The target is a bacterial acyl-CoA hydrolase: MQQELDSKTMQHHKLVLPEHMNHQGSLFGGYLLMWIDEVAYMTANLHFPGHRFVTIALDNVEFKHRIECGEIICFLALLEKQGNTSLTYRISVTGTREQSDKLLFETRVSFVSVDDKGKKVLLKI

The starting antibody Fv, with its heavy chain (HC) and light chain (LC) each numbered sequentially, is: VH: QVQLQQSGAEVKKPGESLKISCKGSGYAFTSFFIGWVRQMPGKGLEWMGIINTGNSDTRYSPSFQGQVTISADKSISTAYMQWSSLKASDTAMYYCARAGYIIYHEPSQVFAGGFVIWGQGTMVTVSS VL: DIQMTQSPSTLSASVGDRVTITCRASQSINSNLAWYQQKPGKAPKLLIYQADFLASGVPSRFSGSESGTEFTLTISSLQPDDFATYYCQQYLDNIFTFGQGTKLEIK

Predicted starting complex, target first:
Amino acid sequence: MQQELDSKTMQHHKLVLPEHMNHQGSLFGGYLLMWIDEVAYMTANLHFPGHRFVTIALDNVEFKHRIECGEIICFLALLEKQGNTSLTYRISVTGTREQSDKLLFETRVSFVSVDDKGKKVLLKI
Amino acid sequence: QVQLQQSGAEVKKPGESLKISCKGSGYAFTSFFIGWVRQMPGKGLEWMGIINTGNSDTRYSPSFQGQVTISADKSISTAYMQWSSLKASDTAMYYCARAGYIIYHEPSQVFAGGFVIWGQGTMVTVSS
Amino acid sequence: DIQMTQSPSTLSASVGDRVTITCRASQSINSNLAWYQQKPGKAPKLLIYQADFLASGVPSRFSGSESGTEFTLTISSLQPDDFATYYCQQYLDNIFTFGQGTKLEIK
């Protein structure tokens, strides 16, 4: 189980474009949070296929580092906690060439597995 | 530091208008809903309404529909609650609170989590 | 309209006690339930969300559970800092309803 999950964990890269900038010339925090949720969601679906996941929490939303246009940033989602119907991922955002491997942001995203009516479903695959 | 700073206490007469504010700082203001909660003196908490700060879509509790207006100005990271004509029964503490984040890529506006961050409250006193 | 019935309205207890507070929804809310603590003159503080998830920075003596439409907040060993009023809140479909509150008093 754990070895199979590790083989399906991938790094995700985003190029920061002018359209992602706030009026002060740095990455708009809303895009960063959207990308974090997407990366966590994709990773959860790759780790536990056949489940419908709903995001129930996103921790620690303080922005400590500016991210500039033209930067390439890297996202990694690691499974931190697995409950009977829930998952918690730690998502790290690191710099690349300009800020080589510097941790720019870190948070946790939690999901619940549900059926088509929103009822909790046990994690099995 | 993530915080919600509310405008100061207000003393008003019935029939007067009022607009109170809730300024968010230290976080991506347009990524989270802002909710408003009333607490009458000595009473429990009552949800009044919620706003999507990114697109200004609002929902009101049925008990407050048509009684107040909730709005936001994302350029200054501030949410507002406004009365056109105050009543003595509007005397209460008013809290703003940050609710769950807004999922931009999902058509539904379902969000998880409770009200994590709360403002300090604005006391509104309405008496003749 | 989803009604939230919270009980008891007042609870007296001593430091070290295990206490439980119950909230019942008038219909299914799919675990969309939060618990808050409020002290006099202060804003509420989130304790539990999604029925049983502990909010960041909240002591582990707090826990939540659900069975059908009944939800329970448990404090395993009451501390002096825990005397406050507690509220449940449902948030299904971005509609919010608070319970009427439970005042936890020192015996």
């Amino acid at each position: 189980m754990q070895q199979e999950l590790d083989s399906k964990t991938m790094q995700h890269h985003k190029l920061v474009l002018p359209e992602h900038m706030n009026h002060q010339g740095s990455l708009f925090g809303g895009y960063l949070l959207m990308w974090i949720d997407e990366v966590a969601y994709m990773t959860a679906n790759l780790h536990f296929p056949g489940h419908r996941f709903v995001t129930i929490a996103l921790d620690n939303v303080e922005f400590k580092h500016r991210i500039e246009c033209g930067e390439i940033i890297c996202f990694l989602a690691l499974l931190e906690k697995q409950g009977n119907t829930s998952l918690t991922y730690r998502i790290s955002v690191t710099g690349t060439r300009e800020q080589s491997d510097k941790l720019l942001f870190e948070t946790r995203v939690s999901f619940v597995s549900v059926d088509d009516k929103g009822k909790k479903v046990l994690l099995k695959i | 530091q993530v915080q919600l700073q509310q405008s100061g206490a207000e003393v008003k007469k019935p029939g007067e208008s009022l607009k109170i504010s809730c300024k968010g700082s230290g976080y991506a203001f347009t990524s989270f809903f802002i909710g408003w909660v009333r607490q009458m003196p000595g009473k429990g908490l009552e949800w009044m309404g919620i706003i999507n700060t990114g697109n200004s879509d609002t929902r009101y509790s049925p008990s407050f529909q048509g009684q107040v207006t909730i709005s936001a100005d994302k350029s200054i990271s501030t949410a507002y609650m406004q009365w056109s004509s105050l009543k003595a029964s509007d005397t209460a503490m008013y809290y703003c609170a940050r609710a769950g984040y807004i999922i931009y890529h999902e058509p539904s506006q379902v969000f998880a989590g409770g009200f994590v961050i709360w403002g300090q409250g604005t006391m509104v006193t309405v008496s003749s | 309209d989803i009604q939230m019935t919270q009980s008891p309205s007042t609870l007296s207890a001593s430091v070290g006690d295990r206490v439980t507070i119950t909230c019942r929804a008038s219909q299914s809310i799919n675990s969309n339930l939060a618990w808050y603590q409020q002290k006099p003159g202060k804003a509420p503080k989130l304790l539990i969300y999604q029925a049983d998830f502990l909010a960041s920075g909240v002591p582990s003596r707090f826990s939540g559970s659900e069975s059908g439409t009944e939800f329970t907040l448990t404090i395993s060993s009451l501390q002096p800092d825990d005397f406050a009023t507690y509220y449940c809140q449902q948030y299904l479909d971005n509609i919010f309803t608070f319970g009427q509150g439970t005042k936890l008093e020192i015996k």

All structures, and all effects on binding, are computed rather than measured.

The first candidate, HC Ser31→Ile in CDR-H1, scores below the starting design. The serine only grazes target Gly30 and Leu33, and with isoleucine the model cannot place the antibody reliably. A bulkier, branched side chain may fit poorly against this helix, although no dependable structure confirms it. The starting design remains the running best.

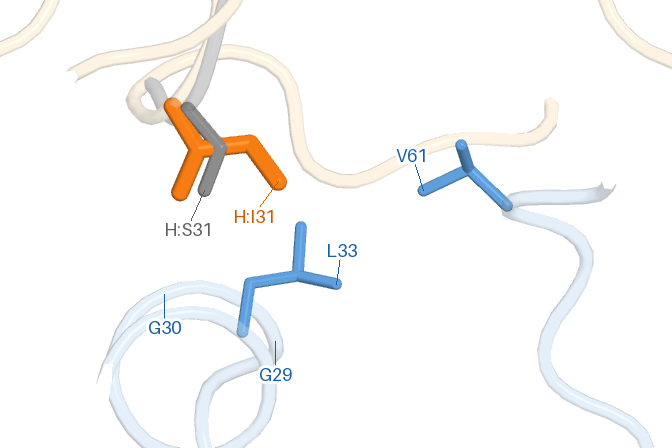
HC Ser31→Ile beside target Gly29, Gly30, Leu33 and Val61, with the old side chain in gray, the new one in orange and target residues in blue. Dashes in these pictures mark polar contacts in a single prediction; the text follows the consensus of the predictions, so the two can differ.

Pairing HC Gly100→Leu with HC Phe115→Leu, both in CDR-H3, is predicted to be helpful. Gly100 has no stable contact with the target, whereas leucine lightly touches target Ala57 and Leu58; neither residue at HC 115 makes a lasting contact. The antibody shifts, and HC Tyr101 loses its packing against target Asp37 and Leu58, as does HC Tyr104 against target Met34. Leucine plausibly suits the nonpolar loop residues it now reaches, but the two substitutions cannot be credited separately. Both enter the running best.

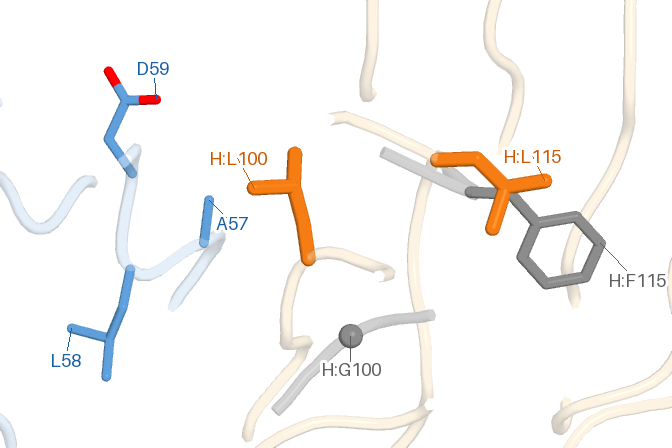
HC Gly100→Leu and HC Phe115→Leu, with target Ala57, Leu58 and Asp59.

With HC Leu100→Tyr, the antibody is less likely to bind, by the model, than the running best. The light contact with target Ala57 and Leu58 disappears, and tyrosine finds no steady partner. In the shifted complex, HC Ala28 packs against target Leu33 and HC Tyr101 regains target Asp37 and Leu58, but the salt bridge from HC Glu106 to target Arg52 breaks. The aromatic ring may be too large for the place leucine occupies.

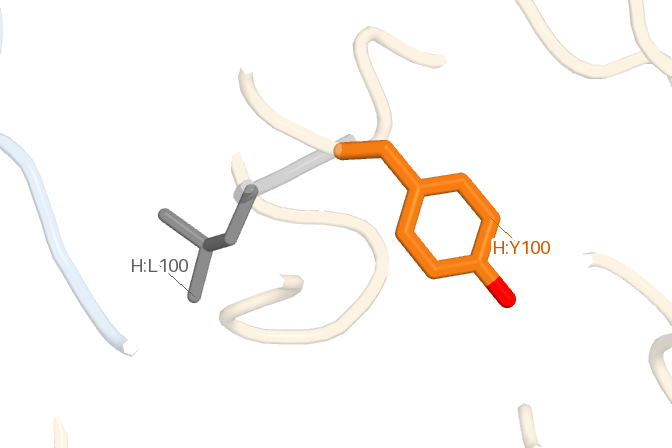
HC Leu100→Tyr, with the earlier binder laid onto the new pose and no target residue near enough to draw.

A candidate combining LC Ser31→Thr in CDR-L1 with LC Tyr49→Gln in the framework scores below the running best. Threonine rests against target Lys120, which serine only brushes, while glutamine trades the tyrosine's packing on target Ile56 for glancing contact with Ile56 and Ala57. The antibody moves and gains HC contacts, including a hydrogen bond from His105 to target Asp37, but loses the salt bridges from HC Glu106 to target Arg52 and from LC Glu66 to target Lys120. These losses, and the poorer cover of a hydrophobic side chain, may outweigh the gains.

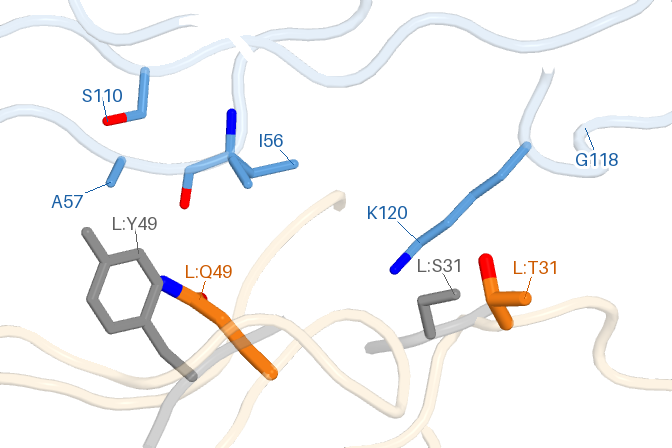
LC Tyr49→Gln and LC Ser31→Thr, with target Ile56, Ala57, Ser110, Gly118 and Lys120.

Together, HC Ser31→Ile and HC Leu100→Ala are predicted to be very harmful. In the running best, the serine skims target Gly29, Gly30 and Leu33, and the leucine skims target Ala57 and Leu58. The candidate yields no trustworthy complex. Isoleucine is unfavorable on its own in the starting design, and shortening the leucine may add to the cost.

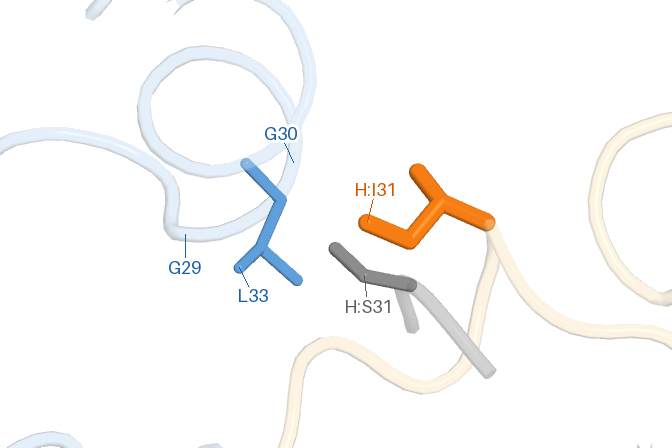
HC Ser31→Ile beside target Gly29, Gly30 and Leu33.

HC Leu100→Arg scores far below the running best. Arginine packs against target Ile56 in place of the leucine's light contact with Ala57 and Leu58. HC Tyr101 also gains packing on target Thr55 and Leu58, and LC Phe53 on target Ile56. These added contacts do not explain the result; one possibility is the cost of removing water from a charged group beside nonpolar side chains.

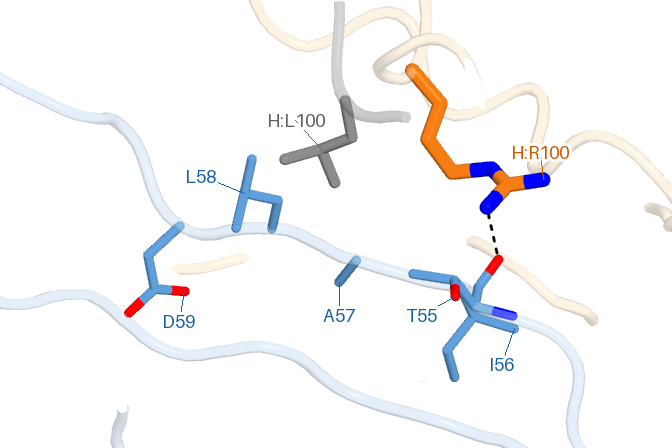
HC Leu100→Arg along the target segment from Thr55 to Asp59.

By the model, HC Leu100→His with HC Ile102→Leu makes binding less likely. Histidine settles against target Ala57, which HC Leu100 only grazes, but HC Leu102 does not keep the isoleucine's packing on target Ile56. The complex rearranges, and HC Tyr101 gains a hydrogen bond to target Asp37 and packing on Asp37 and Thr55. Either the lost hydrophobic contact or the more polar residue at HC 100 could be responsible.

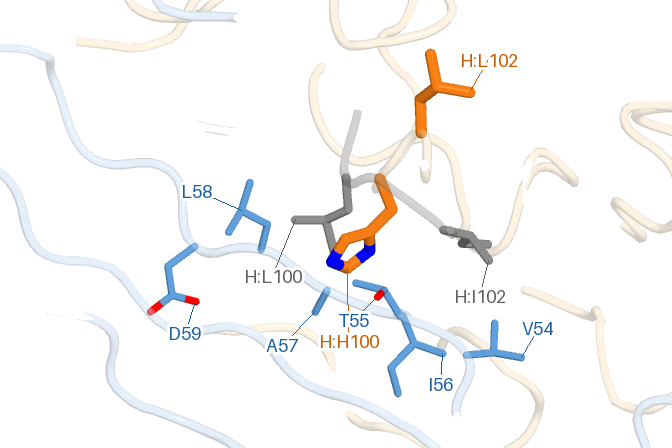
HC Leu100→His and HC Ile102→Leu along target Val54 to Asp59.

At the base of CDR-H3, HC Arg98→Ser is predicted to be strongly harmful. The arginine lies just within reach of target Asp59, and with serine the model finds no reliable binding arrangement. So slight a contact may understate the residue's role: its positive charge complements the aspartate, and arginine at this position often supports the shape of the loop.

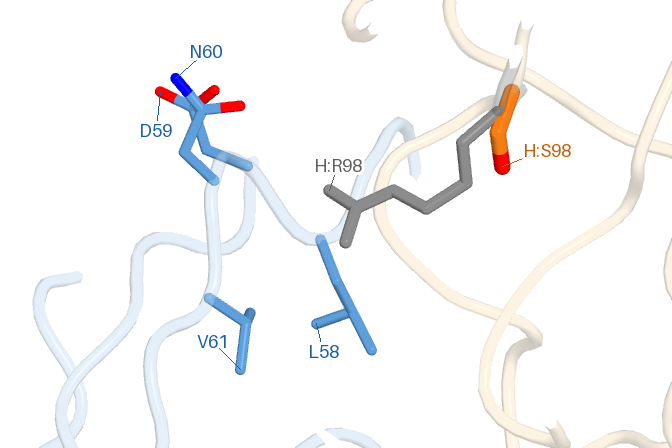
HC Arg98→Ser laid onto the earlier design's pose, with target Leu58, Asp59, Asn60 and Val61.

The candidate carrying HC Leu100→Ser and, in CDR-L2, LC Phe53→Leu scores far below the running best. Before the change, the phenylalanine lies against target strand residues Ser86 and Val112, and HC Leu100 brushes target Ala57 and Leu58. Afterwards, the antibody's position is too uncertain to assign contacts. Both substitutions remove nonpolar surface, a plausible cause that cannot be apportioned between them.

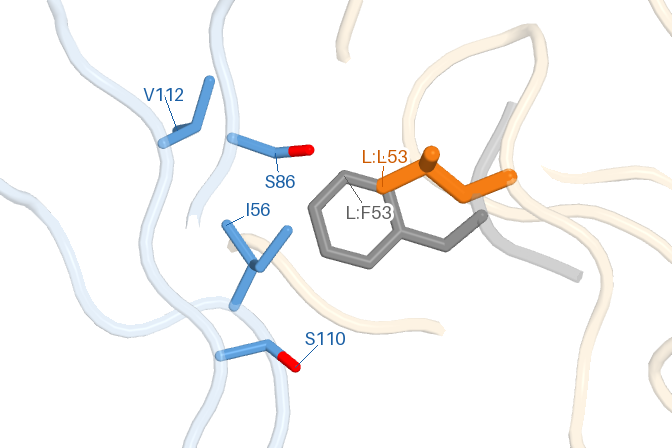
LC Phe53→Leu among target Ile56, Ser86, Ser110 and Val112.

In CDR-H3, the pair HC Tyr104→Met and HC Ile117→Thr is predicted to be harmful. The tyrosine rests on target Val54 and the isoleucine grazes target Asn60, whereas neither replacement keeps a stable contact. As the antibody shifts, HC Tyr27 and HC Phe32 come to lie against target Val61, and LC Tyr49 against target Ala57. These gains apparently do not make up for the lost contacts, and flexible methionine may cover the valine less well than a rigid ring.

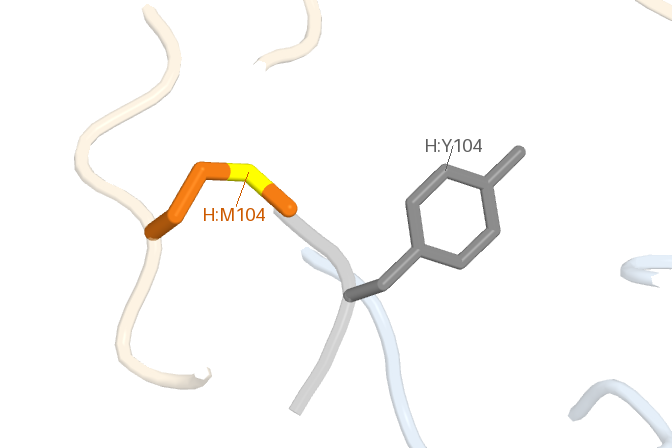
HC Tyr104→Met, with the earlier binder laid onto the new pose and no target residue close enough to show.

HC Tyr101→Asp combined with LC Tyr49→Trp leaves the antibody much less likely to bind, by the model. In the running best, HC Tyr101 forms a main-chain hydrogen bond with target Ala57, and LC Tyr49 packs against target Ile56. No dependable complex emerges for the candidate. A new charge near the nonpolar loop, a larger ring beside Ile56, or both may be at fault.

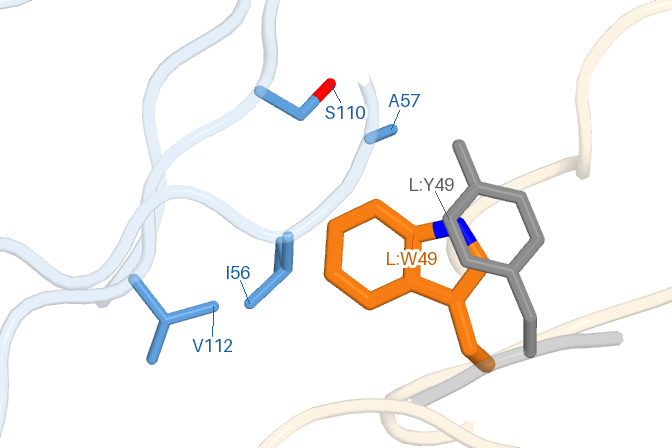
LC Tyr49→Trp beside target Ile56, Ala57, Ser110 and Val112.

HC Phe111→Arg, in CDR-H3, scores above the running best. Neither side chain has a lasting contact with the target, so no direct interaction explains the result. Elsewhere, HC Tyr101 gains packing against target Leu58, LC Tyr49 against target Ala57, and LC Phe53 against target Ile56. Arginine may act indirectly, by suiting a solvent-facing position or altering how the loop sits. The substitution joins the two leucines in the running best.

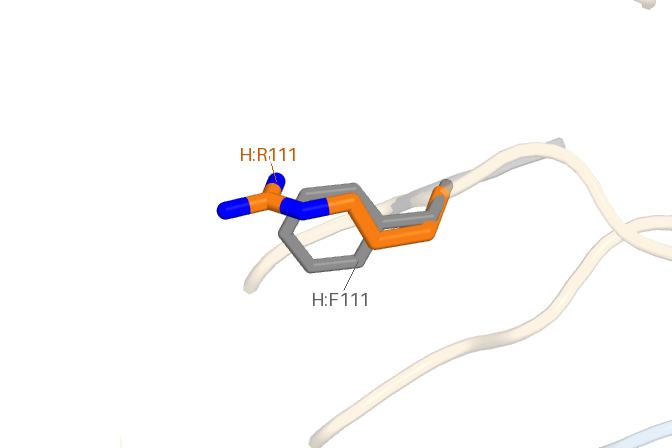
HC Phe111→Arg, with no target residue near enough to draw.

With HC Tyr101→Asp and HC Ile103→Phe, the candidate scores below the new running best. Aspartate makes a main-chain hydrogen bond with target Ala57 but gives up the tyrosine's packing against target Leu58. Phenylalanine preserves the isoleucine's contacts, lying against target Asp37 and Thr55 and bonding to Thr55 backbone to backbone. Leaving Leu58 without its nonpolar partner is a plausible cause, although a cost from the larger ring at HC 103 cannot be excluded.

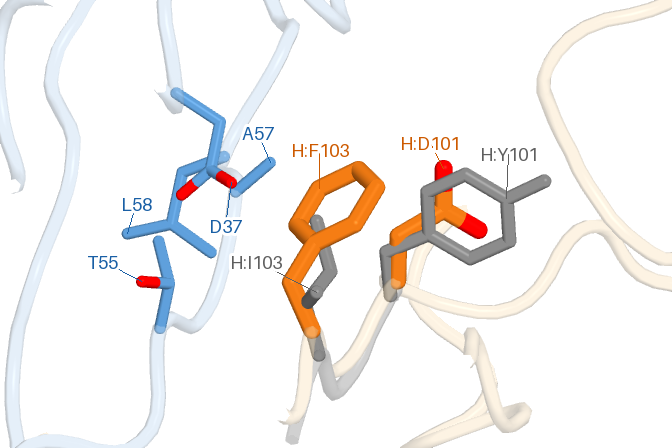
HC Ile103→Phe and HC Tyr101→Asp, with target Asp37, Thr55, Ala57 and Leu58.

LC Asp52→Asn in CDR-L2 is predicted to be harmless, scoring about level with the running best. The salt bridge to target Lys120 becomes a hydrogen bond to the same residue. A neutral polar partner of similar shape therefore appears sufficient here. The running best keeps the aspartate.

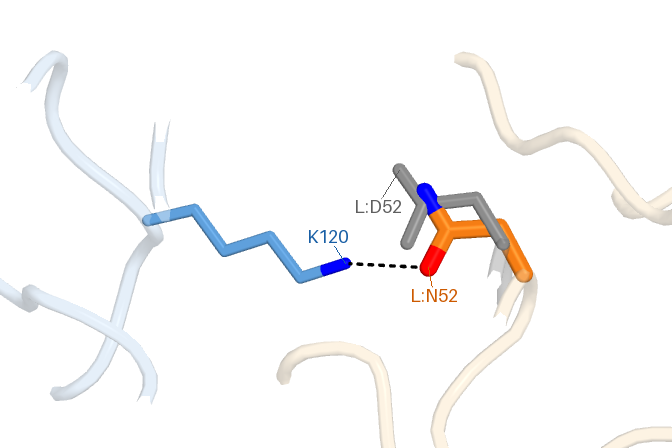
LC Asp52→Asn beside target Lys120.

In CDR-L1, LC Asn30→Glu leaves binding about as likely as before, by the model. Glutamate retains the packing against target Gly118 but not the asparagine's hydrogen bond to the backbone of target Lys117. Target Asp59 also loses its contact with HC Phe32 and its salt bridge with HC Arg98. The contacts do not explain why these losses carry no clear cost. The substitution is not carried forward.

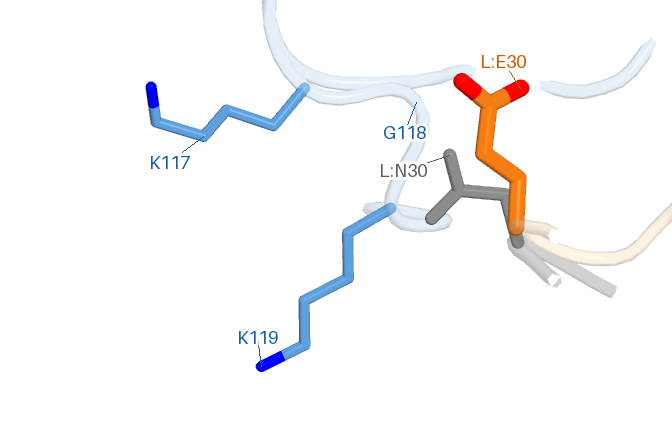
LC Asn30→Glu beside target Lys117, Gly118 and Lys119.

HC Ile103→Asp scores far below the running best. Aspartate still touches target Thr55 and hydrogen-bonds to its backbone, but it places a negative charge close to target Asp37, where isoleucine offers uncharged packing. Repulsion between the two carboxylates is the likely cause. Elsewhere, HC Ser31 loses a hydrogen bond to the backbone of target Gly30, and HC Phe32 and HC Arg98 release target Asp59. New packing of HC Tyr101 against target Thr55 and HC Tyr104 against target Met34 does not appear to compensate.

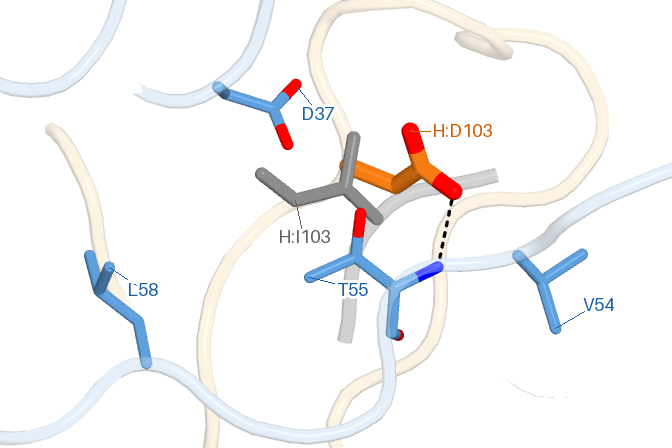
HC Ile103→Asp among target Asp37, Val54, Thr55 and Leu58.

With HC Tyr101→Leu, the antibody is more likely to bind, by the model, than the running best. Leucine keeps the tyrosine's packing against target Leu58 and adds main-chain hydrogen bonds with both Ala57 and Leu58. HC Leu100 now rests against target Ala57, and the backbone of HC Ala28 bonds to target Asn60, while a bond from the backbone of LC Gln50 to target Lys120 is lost. The smaller side chain may let the two backbones approach while preserving the nonpolar contact that aspartate lacks. The substitution is kept.

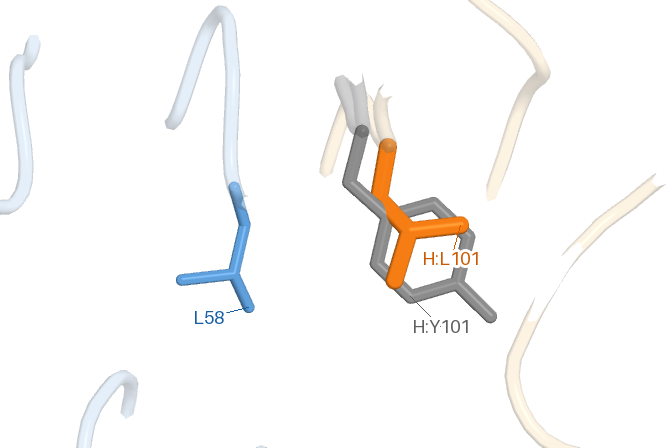
HC Tyr101→Leu beside target Leu58.

The best design overall carries HC Gly100→Leu, HC Tyr101→Leu, HC Phe111→Arg and HC Phe115→Leu, with the LC unchanged. It scores far above the starting design, and its interface is predicted with confidence. Its sequence is: VH: QVQLQQSGAEVKKPGESLKISCKGSGYAFTSFFIGWVRQMPGKGLEWMGIINTGNSDTRYSPSFQGQVTISADKSISTAYMQWSSLKASDTAMYYCARALLIIYHEPSQVRAGGLVIWGQGTMVTVSS VL: DIQMTQSPSTLSASVGDRVTITCRASQSINSNLAWYQQKPGKAPKLLIYQADFLASGVPSRFSGSESGTEFTLTISSLQPDDFATYYCQQYLDNIFTFGQGTKLEIK

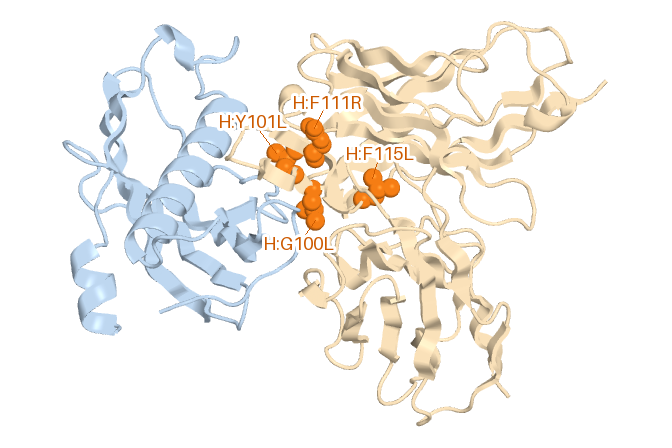
The whole final complex, with the target in pale blue, the antibody in pale orange and the side chains that differ from the start as orange spheres.

The predictions favor a binder that lays CDR-H3 along the target from Arg52 to Asp59, pairing backbone with backbone through HC 101 and HC 103. Medium-sized aliphatic side chains fare best among those tried here: HC Leu100 against target Ala57 and Asp59, HC Leu101 against target Leu58, and HC Ile103 against target Asp37 and Thr55. Around this core, HC Arg98 supplies a positive charge for target Asp59, HC Tyr104 covers target Val54, and HC His105 and HC Glu106 hydrogen-bond to target Asp37 and Tyr41, respectively. Arginine is preferred to phenylalanine at HC 111 despite making no steady contact.

On the flanks, the modelled interface places HC Ala28 against target Gly29 and HC Phe32 against target Leu33, Asp59 and Asn60. The rings of LC Tyr49 and LC Phe53 cover the nonpolar patch of target Ile56, Ala57 and Val112. LC Asp52 and LC Glu66 meet target Lys120, although asparagine serves about as well at LC 52, and LC 30 tolerates glutamate.

The predictions argue against a negative charge at HC 103, arginine or tyrosine at HC 100, isoleucine at HC 31, and serine in place of HC Arg98. They also disfavor aspartate at HC 101, small or polar residues at HC 100, and the replacements tried for HC Tyr104, LC Tyr49 and LC Phe53, though that evidence comes only from paired substitutions.